The starting design is an antibody Fv modelled against large ribosomal subunit protein uL18 from Bacteria candidate phyla. Every structure here is computed, and every statement about binding is inferred from those structures, not measured.

Target: MKQRTKQALRKRRQQRIRAKISGSEIRPRIAVFRSHQHLYVQFIDDTKGQTLVSASDKELENGTPIEKARQLGLIAAKKAQEKHIAQAVFDRSGYAYHGRVKAIAEGIREGGLQV

Starting design: VH: QVQLVQSGGGVVQPRRSLRLSCAASGFTFSSYQMHWVRQAPGKGLEWVAVIIYDGSKKYYADSVKGRFTVSRDNSKNTLYLQMNSLRAEDTSVYYCARYTIQKPPSGKKAGKTFTWGQGTLVTVSS VL: QPVLTQPPSASGSPGQRVTISCSGSSSNIGLMDVNWYQQLPGTAPKLLIYSDDNRASGVPDRFSGSKSGTSASLAISGLQSEDEAVYYCAALDIILRLGLVFGGGTKLTVL

Backbone model:
């Protein structure tokens, strides 16, 4: 009988967790990145290691940080749809899903993407 | 082919209610954001409401907020506008519209457009 | 009143070129695509131009669109009598939630 170790069970769980958040060309992964001054959104095809769409709040001059995050979501959705992306999966593995990150996701859905 | 066939209009007294319907065919209705736009006689186009693909978010123009409700039944491919507390200024042709993506043949970027229904006249008069 | 500003009327003789302006702001025309619609009396609006300068299917080459900054323009060359209609510009506004903004419409008369 093959002995199952805690290490092997942990590795399977980690592999299942990582498989939940993987992007493709037709359903890319949405990643949010913060710098000191700006917020960025990328749509990523993990099968090719390619960023399909990128957007930032650099040109958004009006509103609170949360309002700008929602506007960024709308712009990101516009750019994605220009490339015929209709759906995506939001990456929550490295970020708290509230505040500005939640506002970006709301803006993307309001922009017409299925997330 | 994409079709949006509207019904439910008519003449109604002020403060009464009316429900407009927009039956969709020729596309996957549940994948599209839908809008209502109206046009008063001799006036320009006015956006009224939007509902996203799964119905989870709805937004309204200030002129109708609290009185109108947009809804959709994705199993019946139908968009609705429930209009309550109607006023004379609600008299308009009401259009349902599908918000869609148009890809140009020249390789230019795709863009968002509307496909419109035929329009339904609602007249609110005493 | 309309968020986007268009002249209320325009006119030209057959064969001439007419332009129709559309003025907005950074939150709409500046950041978002501009569409143009033609509306004949008693009918639904018909798409002419999308994404600022792309002609919709079946629209003749004599219709063209352009955008600069927060302004957009529809040009109609070789004007014909059937071009007599009301023309609307439209865009999304990034500050107004999913709200579509329209110009007031320009009634084009062919002399």
């Amino acid at each position: 009988m093959k002995q199952r170790t805690k290490q092997a069970l942990r590795k399977r769980r980690q592999q299942r967790i990582r498989a939940k958040i993987s992007g493709s060309e037709i359903r890319p992964r949405i990643a949010v990145f913060r710098s000191h001054q700006h917020l960025y959104v990328q749509f990523i095809d993990d099968t090719k290691g390619q960023t399909l769409v990128s957007a930032s709040d650099k040109e958004l001059e009006n509103g609170t940080p949360i309002e700008k995050a929602r506007q960024l979501g709308l712009i990101a959705a516009k750019k994605a749809q220009e490339k015929h992306i209709a759906q995506a999966v939001f990456d929550r593995s490295g970020y708290a899903y509230h505040g500005r990150v939640k506002a970006i996701a709301e803006g993307i859905r309001e922009g017409g993407l299925q997330v | 082919q994409v079709q949006l066939v509207q019904s439910g209009g008519g003449v109604v007294q002020p403060r009464r209610s009316l429900r407009l319907s927009c039956a969709a065919s020729g596309f996957t209705f549940s994948s599209y954001q839908m809008h209502w736009v109206r046009q008063a006689p001799g006036k320009g186009l006015e956006w009224v409401a939007v509902i996203i693909y799964d119905g989870s978010k709805k937004y309204y123009a200030d002129s109708v907020k609290g009185r109108f409700t947009v809804s959709r039944d994705n199993s019946k491919n139908t968009l609705y506008l429930q209009m309550n507390s109607l006023r004379a200024e609600d008299t308009s042709v009401y259009y349902c519209a599908r918000y869609t993506i148009q890809k140009p043949p020249s390789g230019k970027k795709a863009g968002k457009t509307f496909t419109w229904g035929q329009g339904t006249l609602v007249t609110v008069s005493s | 009143q309309p968020v986007l500003t268009q002249p209320p009327s325009a006119s030209g003789s057959p064969g001439q070129r007419v332009t129709i302006s559309c003025s907005g702001s950074s939150s709409n025309i500046g950041l978002m695509d501009v569409n143009w619609y033609q509306q004949l009396p008693g009918t639904a609006p018909k798409l002419l131009i999308y994404s600022d300068d792309n002609r919709a299917s079946g629209v003749p080459d004599r219709f063209s669109g352009s955008k600069s900054g927060t302004s957009a323009s529809l040009a109609i060359s070789g004007l014909q009598s059937e071009d007599e209609a009301v023309y609307y510009c439209a865009a999304l506004d990034i500050i107004l939630r999913l709200g579509l903004v329209f110009g007031g419409g320009t009634k084009l008369t062919v002399l």

Numbering runs sequentially along each chain. H: and L: mark the binder's heavy and light chains, and unprefixed residues belong to the target.

The light-chain loops and CDR-H3 lie along the target helix spanning R70 to E82. On another helix, E110 is surrounded by H:Q33, H:Y59, L:R97 and L:L98. Each candidate is compared with the parent sequence, the best design up to that point.

## Candidate 1

L:M32 in CDR-L1 rests against K78. What does M to D at position L:32 do?

Prediction: The modelled interaction gets much weaker, with no reliable placement on the target. Aspartate could pair with lysine, but methionine's longer, nonpolar side chain probably suits this spot better.

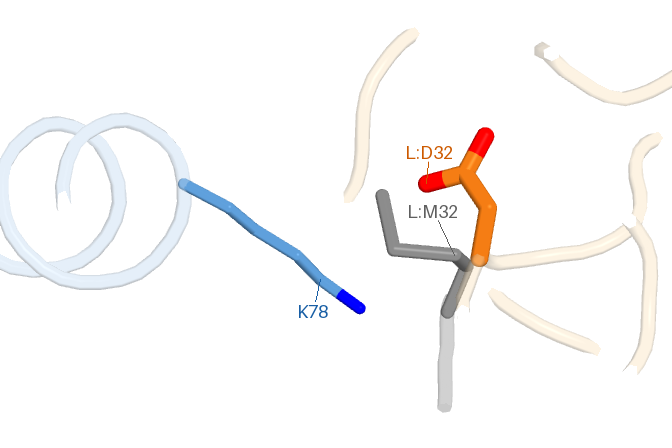
M to D at L:32 near K78, with the old side chain gray, the new one orange and target residues blue. Dashes in these pictures mark polar contacts in a single prediction; the text counts only contacts that most of the models share.

## Candidate 2

H:I52 grazes R109 and E110, while L:R97 lies against the like-charged R70 and forms a salt bridge with E110. What follows from I to E at position H:52 plus R to N at position L:97?

Prediction: This is expected to be a far weaker binder, and its position is uncertain. Removing a positive partner of E110 while adding a negative neighbour could both contribute.

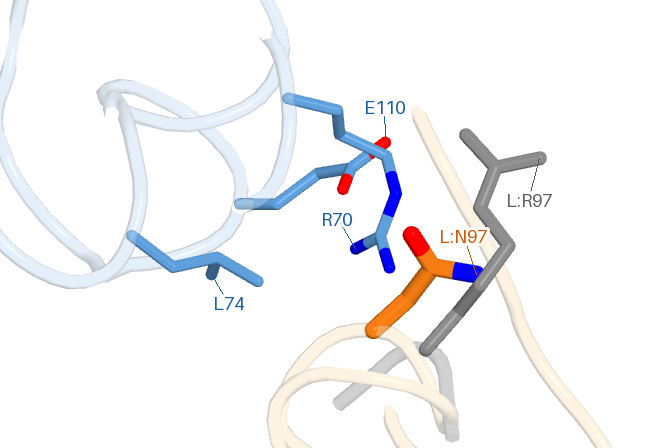
R to N at L:97 with R70, L74 and E110, the variant laid onto the earlier design's pose.

## Candidate 3

H:S30 in CDR-H1 makes no lasting target contact. Does S to N at position H:30 matter?

Prediction: Predicted affinity is essentially unchanged. The asparagine brushes Q114 and H:A110 meets H84, apparently too peripherally to help.

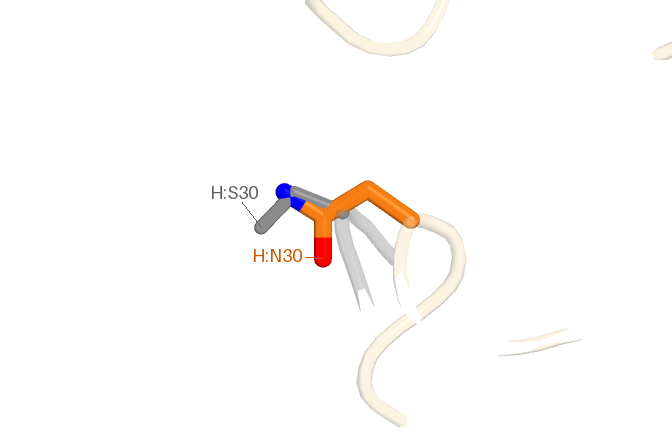
S to N at H:30, with no target residue close enough to draw.

## Candidate 4

H:Y53 in CDR-H2 leans on the loop residue Q114. How does Y to R at position H:53 fare?

Prediction: Predicted affinity decreases sharply, and the complex has no dependable arrangement. A flat ring may fit this loop better than a flexible, charged chain, particularly with R109 nearby.

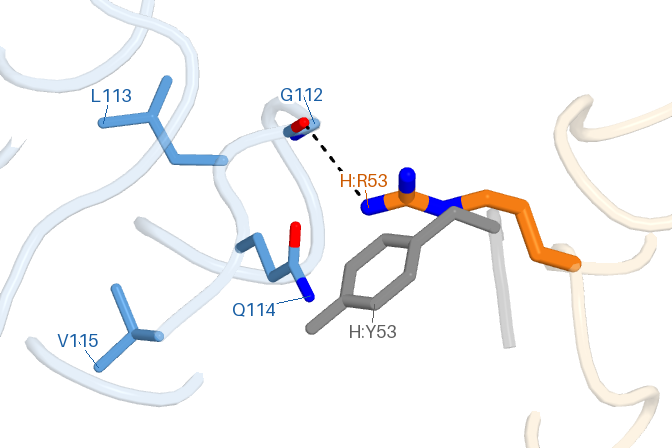
Y to R at H:53 beside G112, L113, Q114 and V115.

## Candidate 5

H:S30 stays clear of the target, and H:I52 just reaches R109 and E110. What about S to L at position H:30 with I to G at position H:52?

Prediction: The candidate is predicted to bind much worse, without a settled pose. Isoleucine may support CDR-H2, which would also fit candidate 2, but neither candidate isolates it.

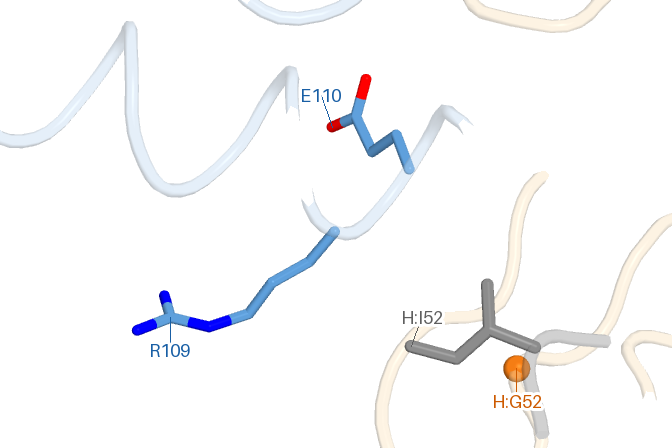
I to G at H:52 near R109 and E110.

## Candidate 6

H:S31 skims Q114, and H:I101 in CDR-H3 sits against Q81. What comes of S to P at position H:31 and I to L at position H:101?

Prediction: The modelled interaction stays about as strong. Both new residues keep those contacts, although H:Y53 loses its packing with Q114. Leucine plausibly offers much the same nonpolar surface as isoleucine.

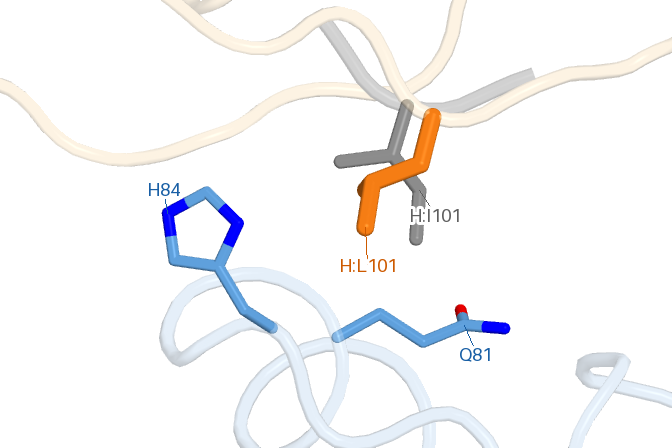
I to L at H:101 with Q81 and H84.

## Candidate 7

H:I101 touches Q81, and L:I94 in CDR-L3 touches Q71 and L74. How do I to Q at position H:101 and I to Y at position L:94 affect binding?

Prediction: A weaker binder is expected, with uncertain placement. Added polarity at the first site or added bulk at the second may disturb packing along the helix.

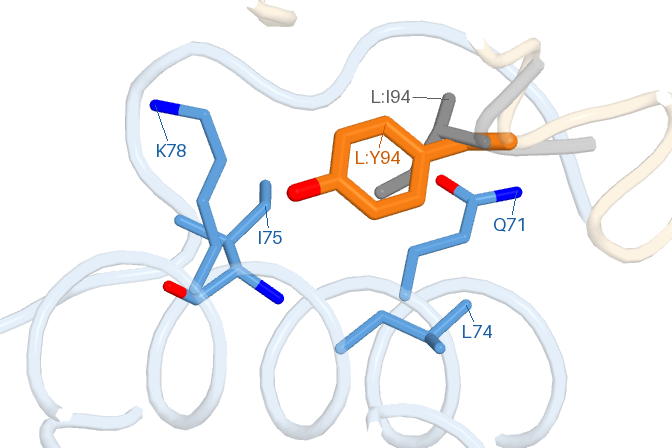
I to Y at L:94 with Q71, L74, I75 and K78.

## Candidate 8

H:K57 in CDR-H2 only just meets E106, and L:R97 contacts R70 and pairs with E110. What happens with K to V at position H:57 and R to E at position L:97?

Prediction: Predicted affinity decreases, and no trustworthy pose emerges. Glutamate could attract R70 but would repel E110. As in candidate 2, losing the salt bridge is a possible cause.

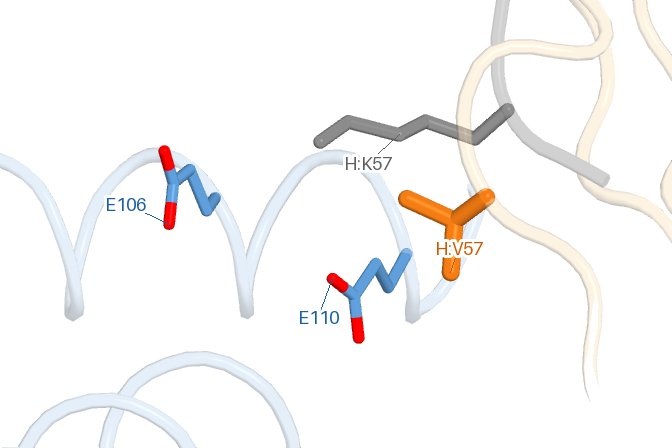
K to V at H:57 near E106 and E110.

## Candidate 9

H:K57 grazes E106, and L:G30 in CDR-L1 has no consistent contact. What is the effect of K to S at position H:57 with G to R at position L:30?

Prediction: The candidate is predicted to bind better and becomes the parent sequence. The serine settles against E110, and the arginine lightly touches E59. A closer fit and charge attraction may each help.

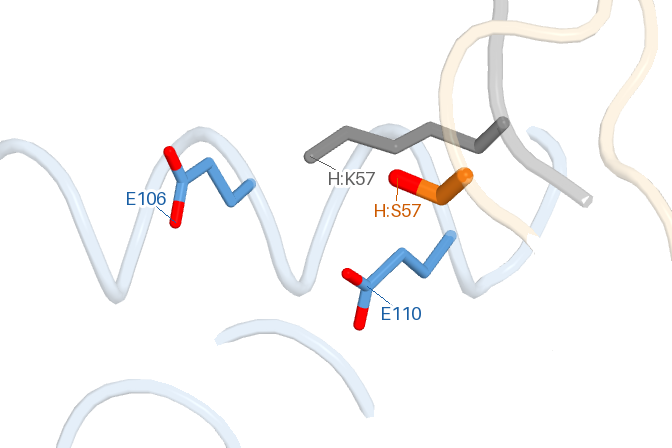
K to S at H:57 near E106 and E110.

## Candidate 10

H:K112 in CDR-H3 now lies against K78 and Q81. What does K to D at position H:112 bring?

Prediction: The modelled interaction gets stronger, and the change is carried forward. Aspartate forms a salt bridge with K78, probably turning repulsion into attraction. H:Y53 gains contact with G112 and a hydrogen bond to the L113 backbone, while H:K109 loses a salt bridge with E82 and L:L98 leaves E110.

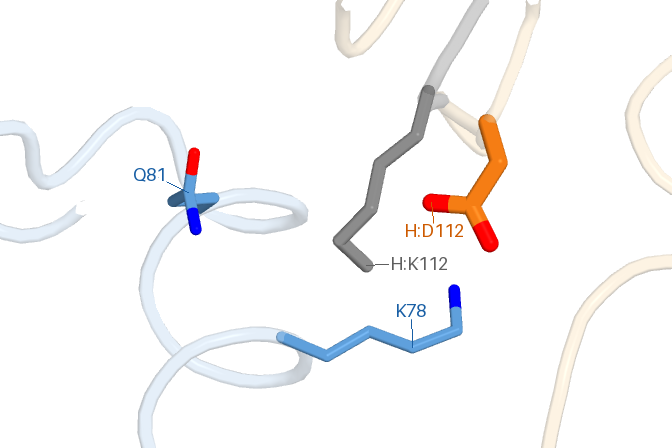
K to D at H:112 with K78 and Q81.

## Candidate 11

In this parent sequence, H:Q33 in CDR-H1 hardly reaches E110, and H:I101 contacts Q81. How do Q to N at position H:33 and I to F at position H:101 perform?

Prediction: Predicted affinity increases greatly, and both changes join the parent sequence. Asparagine hydrogen-bonds to the E110 backbone, while phenylalanine spreads across L74, K78, Q81 and G111, seemingly filling space between the helices. H:Q102 also meets Q81, and L:L98 returns to E110. Neither change can be credited alone.

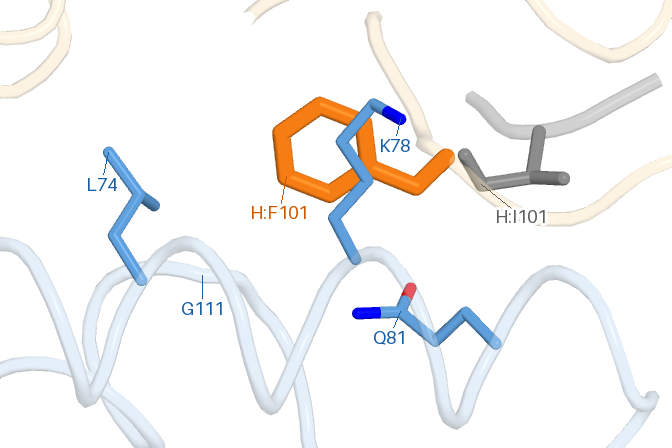
I to F at H:101 among L74, K78, Q81 and G111.

## Candidate 12

H:Y59 in CDR-H2 presses against E110 and hydrogen-bonds to it. What does Y to S at position H:59 do?

Prediction: Binding is expected to be about the same, so the parent sequence stays. Serine makes no lasting contact, and packing by H:F101 with L74 and L:L98 with E110 disappears. A new hydrogen bond from H:S56 to R109 may compensate.

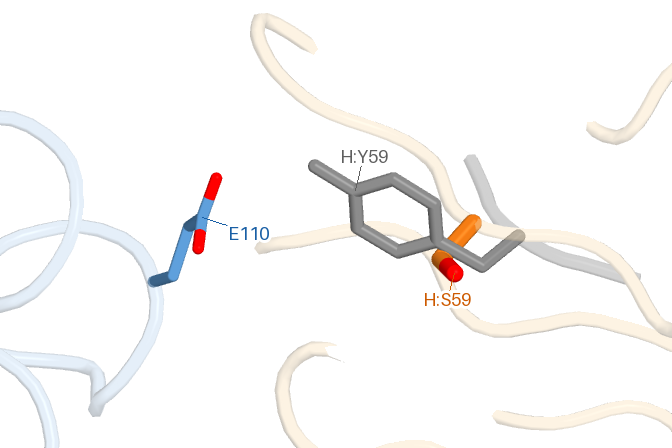
Y to S at H:59 near E110.

## Candidate 13

In CDR-L3, L:I95 touches N62 and L:L98 touches E110. What follows from I to L at position L:95 and L to R at position L:98?

Prediction: Predicted affinity hardly moves, and neither change is kept. The leucine meets Q71, while the arginine finds no stable partner. L:L96 gains E110 and L:M32 gains L74 as H:S57 loses E110, suggesting an even trade.

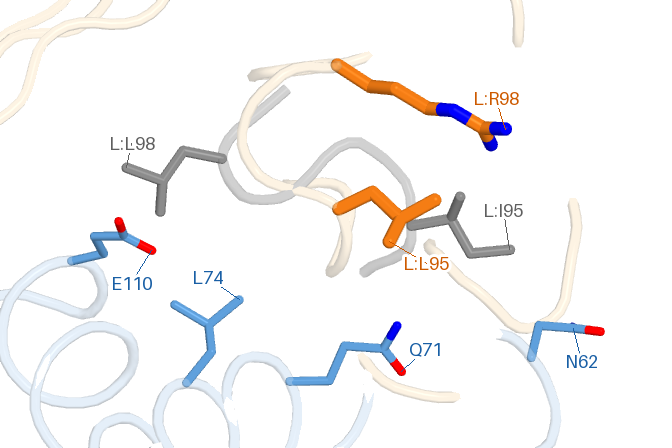
I to L at L:95 and L to R at L:98, with N62, Q71, L74 and E110.

## Candidate 14

H:F101 covers L74, K78, Q81 and G111, and L:I94 now contacts Q71 and I75. What about F to Y at position H:101 with I to P at position L:94?

Prediction: The modelled interaction gets far weaker. Tyrosine keeps only K78 and Q81, and proline touches Q71 and L74. H:S57 loses E110, and L:R30 loses a salt bridge with E59. The added hydroxyl may fit poorly, or proline may distort CDR-L3.

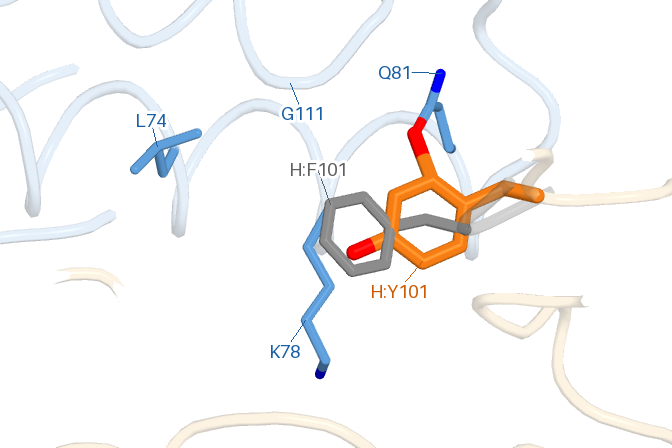
F to Y at H:101 with L74, K78, Q81 and G111.

## Candidate 15

H:P104 in CDR-H3 brushes H84, while L:D33 in CDR-L1 forms a salt bridge with K78 near the like-charged E82. How do P to G at position H:104 and D to T at position L:33 fare?

Prediction: This candidate is predicted to bind far worse. Glycine loses touch with the target, threonine scarcely reaches K78, and H:F101 slips off L74. The lost charge pair and a looser CDR-H3 are both plausible causes.

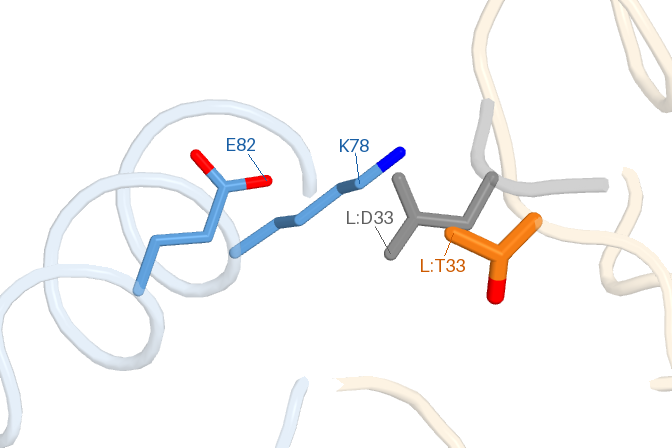
D to T at L:33 with K78 and E82.

## Candidate 16

H:F101 spans L74, K78, Q81 and G111, and H:Q102 rests on Q81. What comes of F to Y at position H:101 with Q to W at position H:102?

Prediction: A weaker binder is expected. Tryptophan takes over the phenylalanine's site and hydrogen-bonds to Q81, leaving tyrosine without a regular contact. The site seems to accept another ring, perhaps at the cost of rearranging the loop.

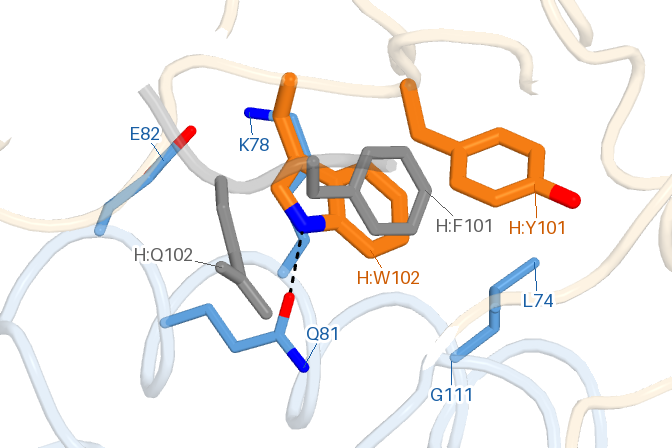
Q to W at H:102 and F to Y at H:101 with L74, K78, Q81, E82 and G111, the old binder laid onto the new pose.

## What the target wants

The best design is candidate 11, predicted to bind far better than the start, with a confidently modelled interface. It carries H:N33, H:S57, H:F101, H:D112 and L:R30.

Final design: VH: QVQLVQSGGGVVQPRRSLRLSCAASGFTFSSYNMHWVRQAPGKGLEWVAVIIYDGSSKYYADSVKGRFTVSRDNSKNTLYLQMNSLRAEDTSVYYCARYTFQKPPSGKKAGDTFTWGQGTLVTVSS VL: QPVLTQPPSASGSPGQRVTISCSGSSSNIRLMDVNWYQQLPGTAPKLLIYSDDNRASGVPDRFSGSKSGTSASLAISGLQSEDEAVYYCAALDIILRLGLVFGGGTKLTVL

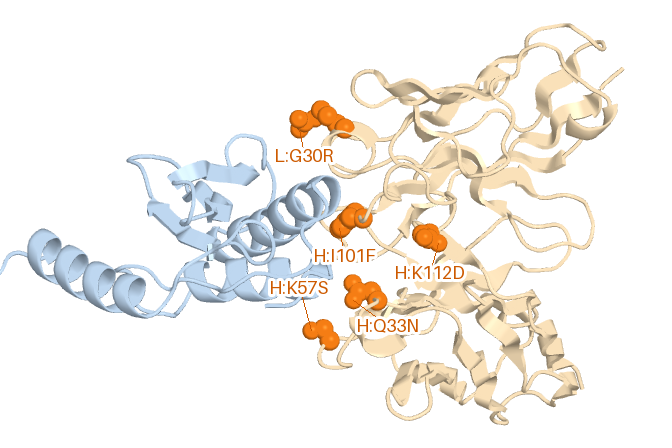
The final complex, with the target pale blue, the binder pale orange and side chains that differ from the start as orange spheres.

The predictions favor negative charge facing K78, from H:D112 and L:D33, but nonpolar methionine at L:32. They favor phenylalanine at H:101 between the helices, isoleucine at L:94 and tyrosine at H:53 against the loop beyond G111. Around E110, the preferred design has small hydrogen-bonding residues at H:33 and H:57, isoleucine at H:52 and arginine at L:97, while L:R30 pairs with E59. H:30 and H:59 appear more forgiving.

The clearest changes to avoid are aspartate at L:32 and arginine at H:53. The predictions also disfavor tyrosine at H:101 and replacing H:I52, L:D33, L:I94 or L:R97, though that evidence comes only from paired changes.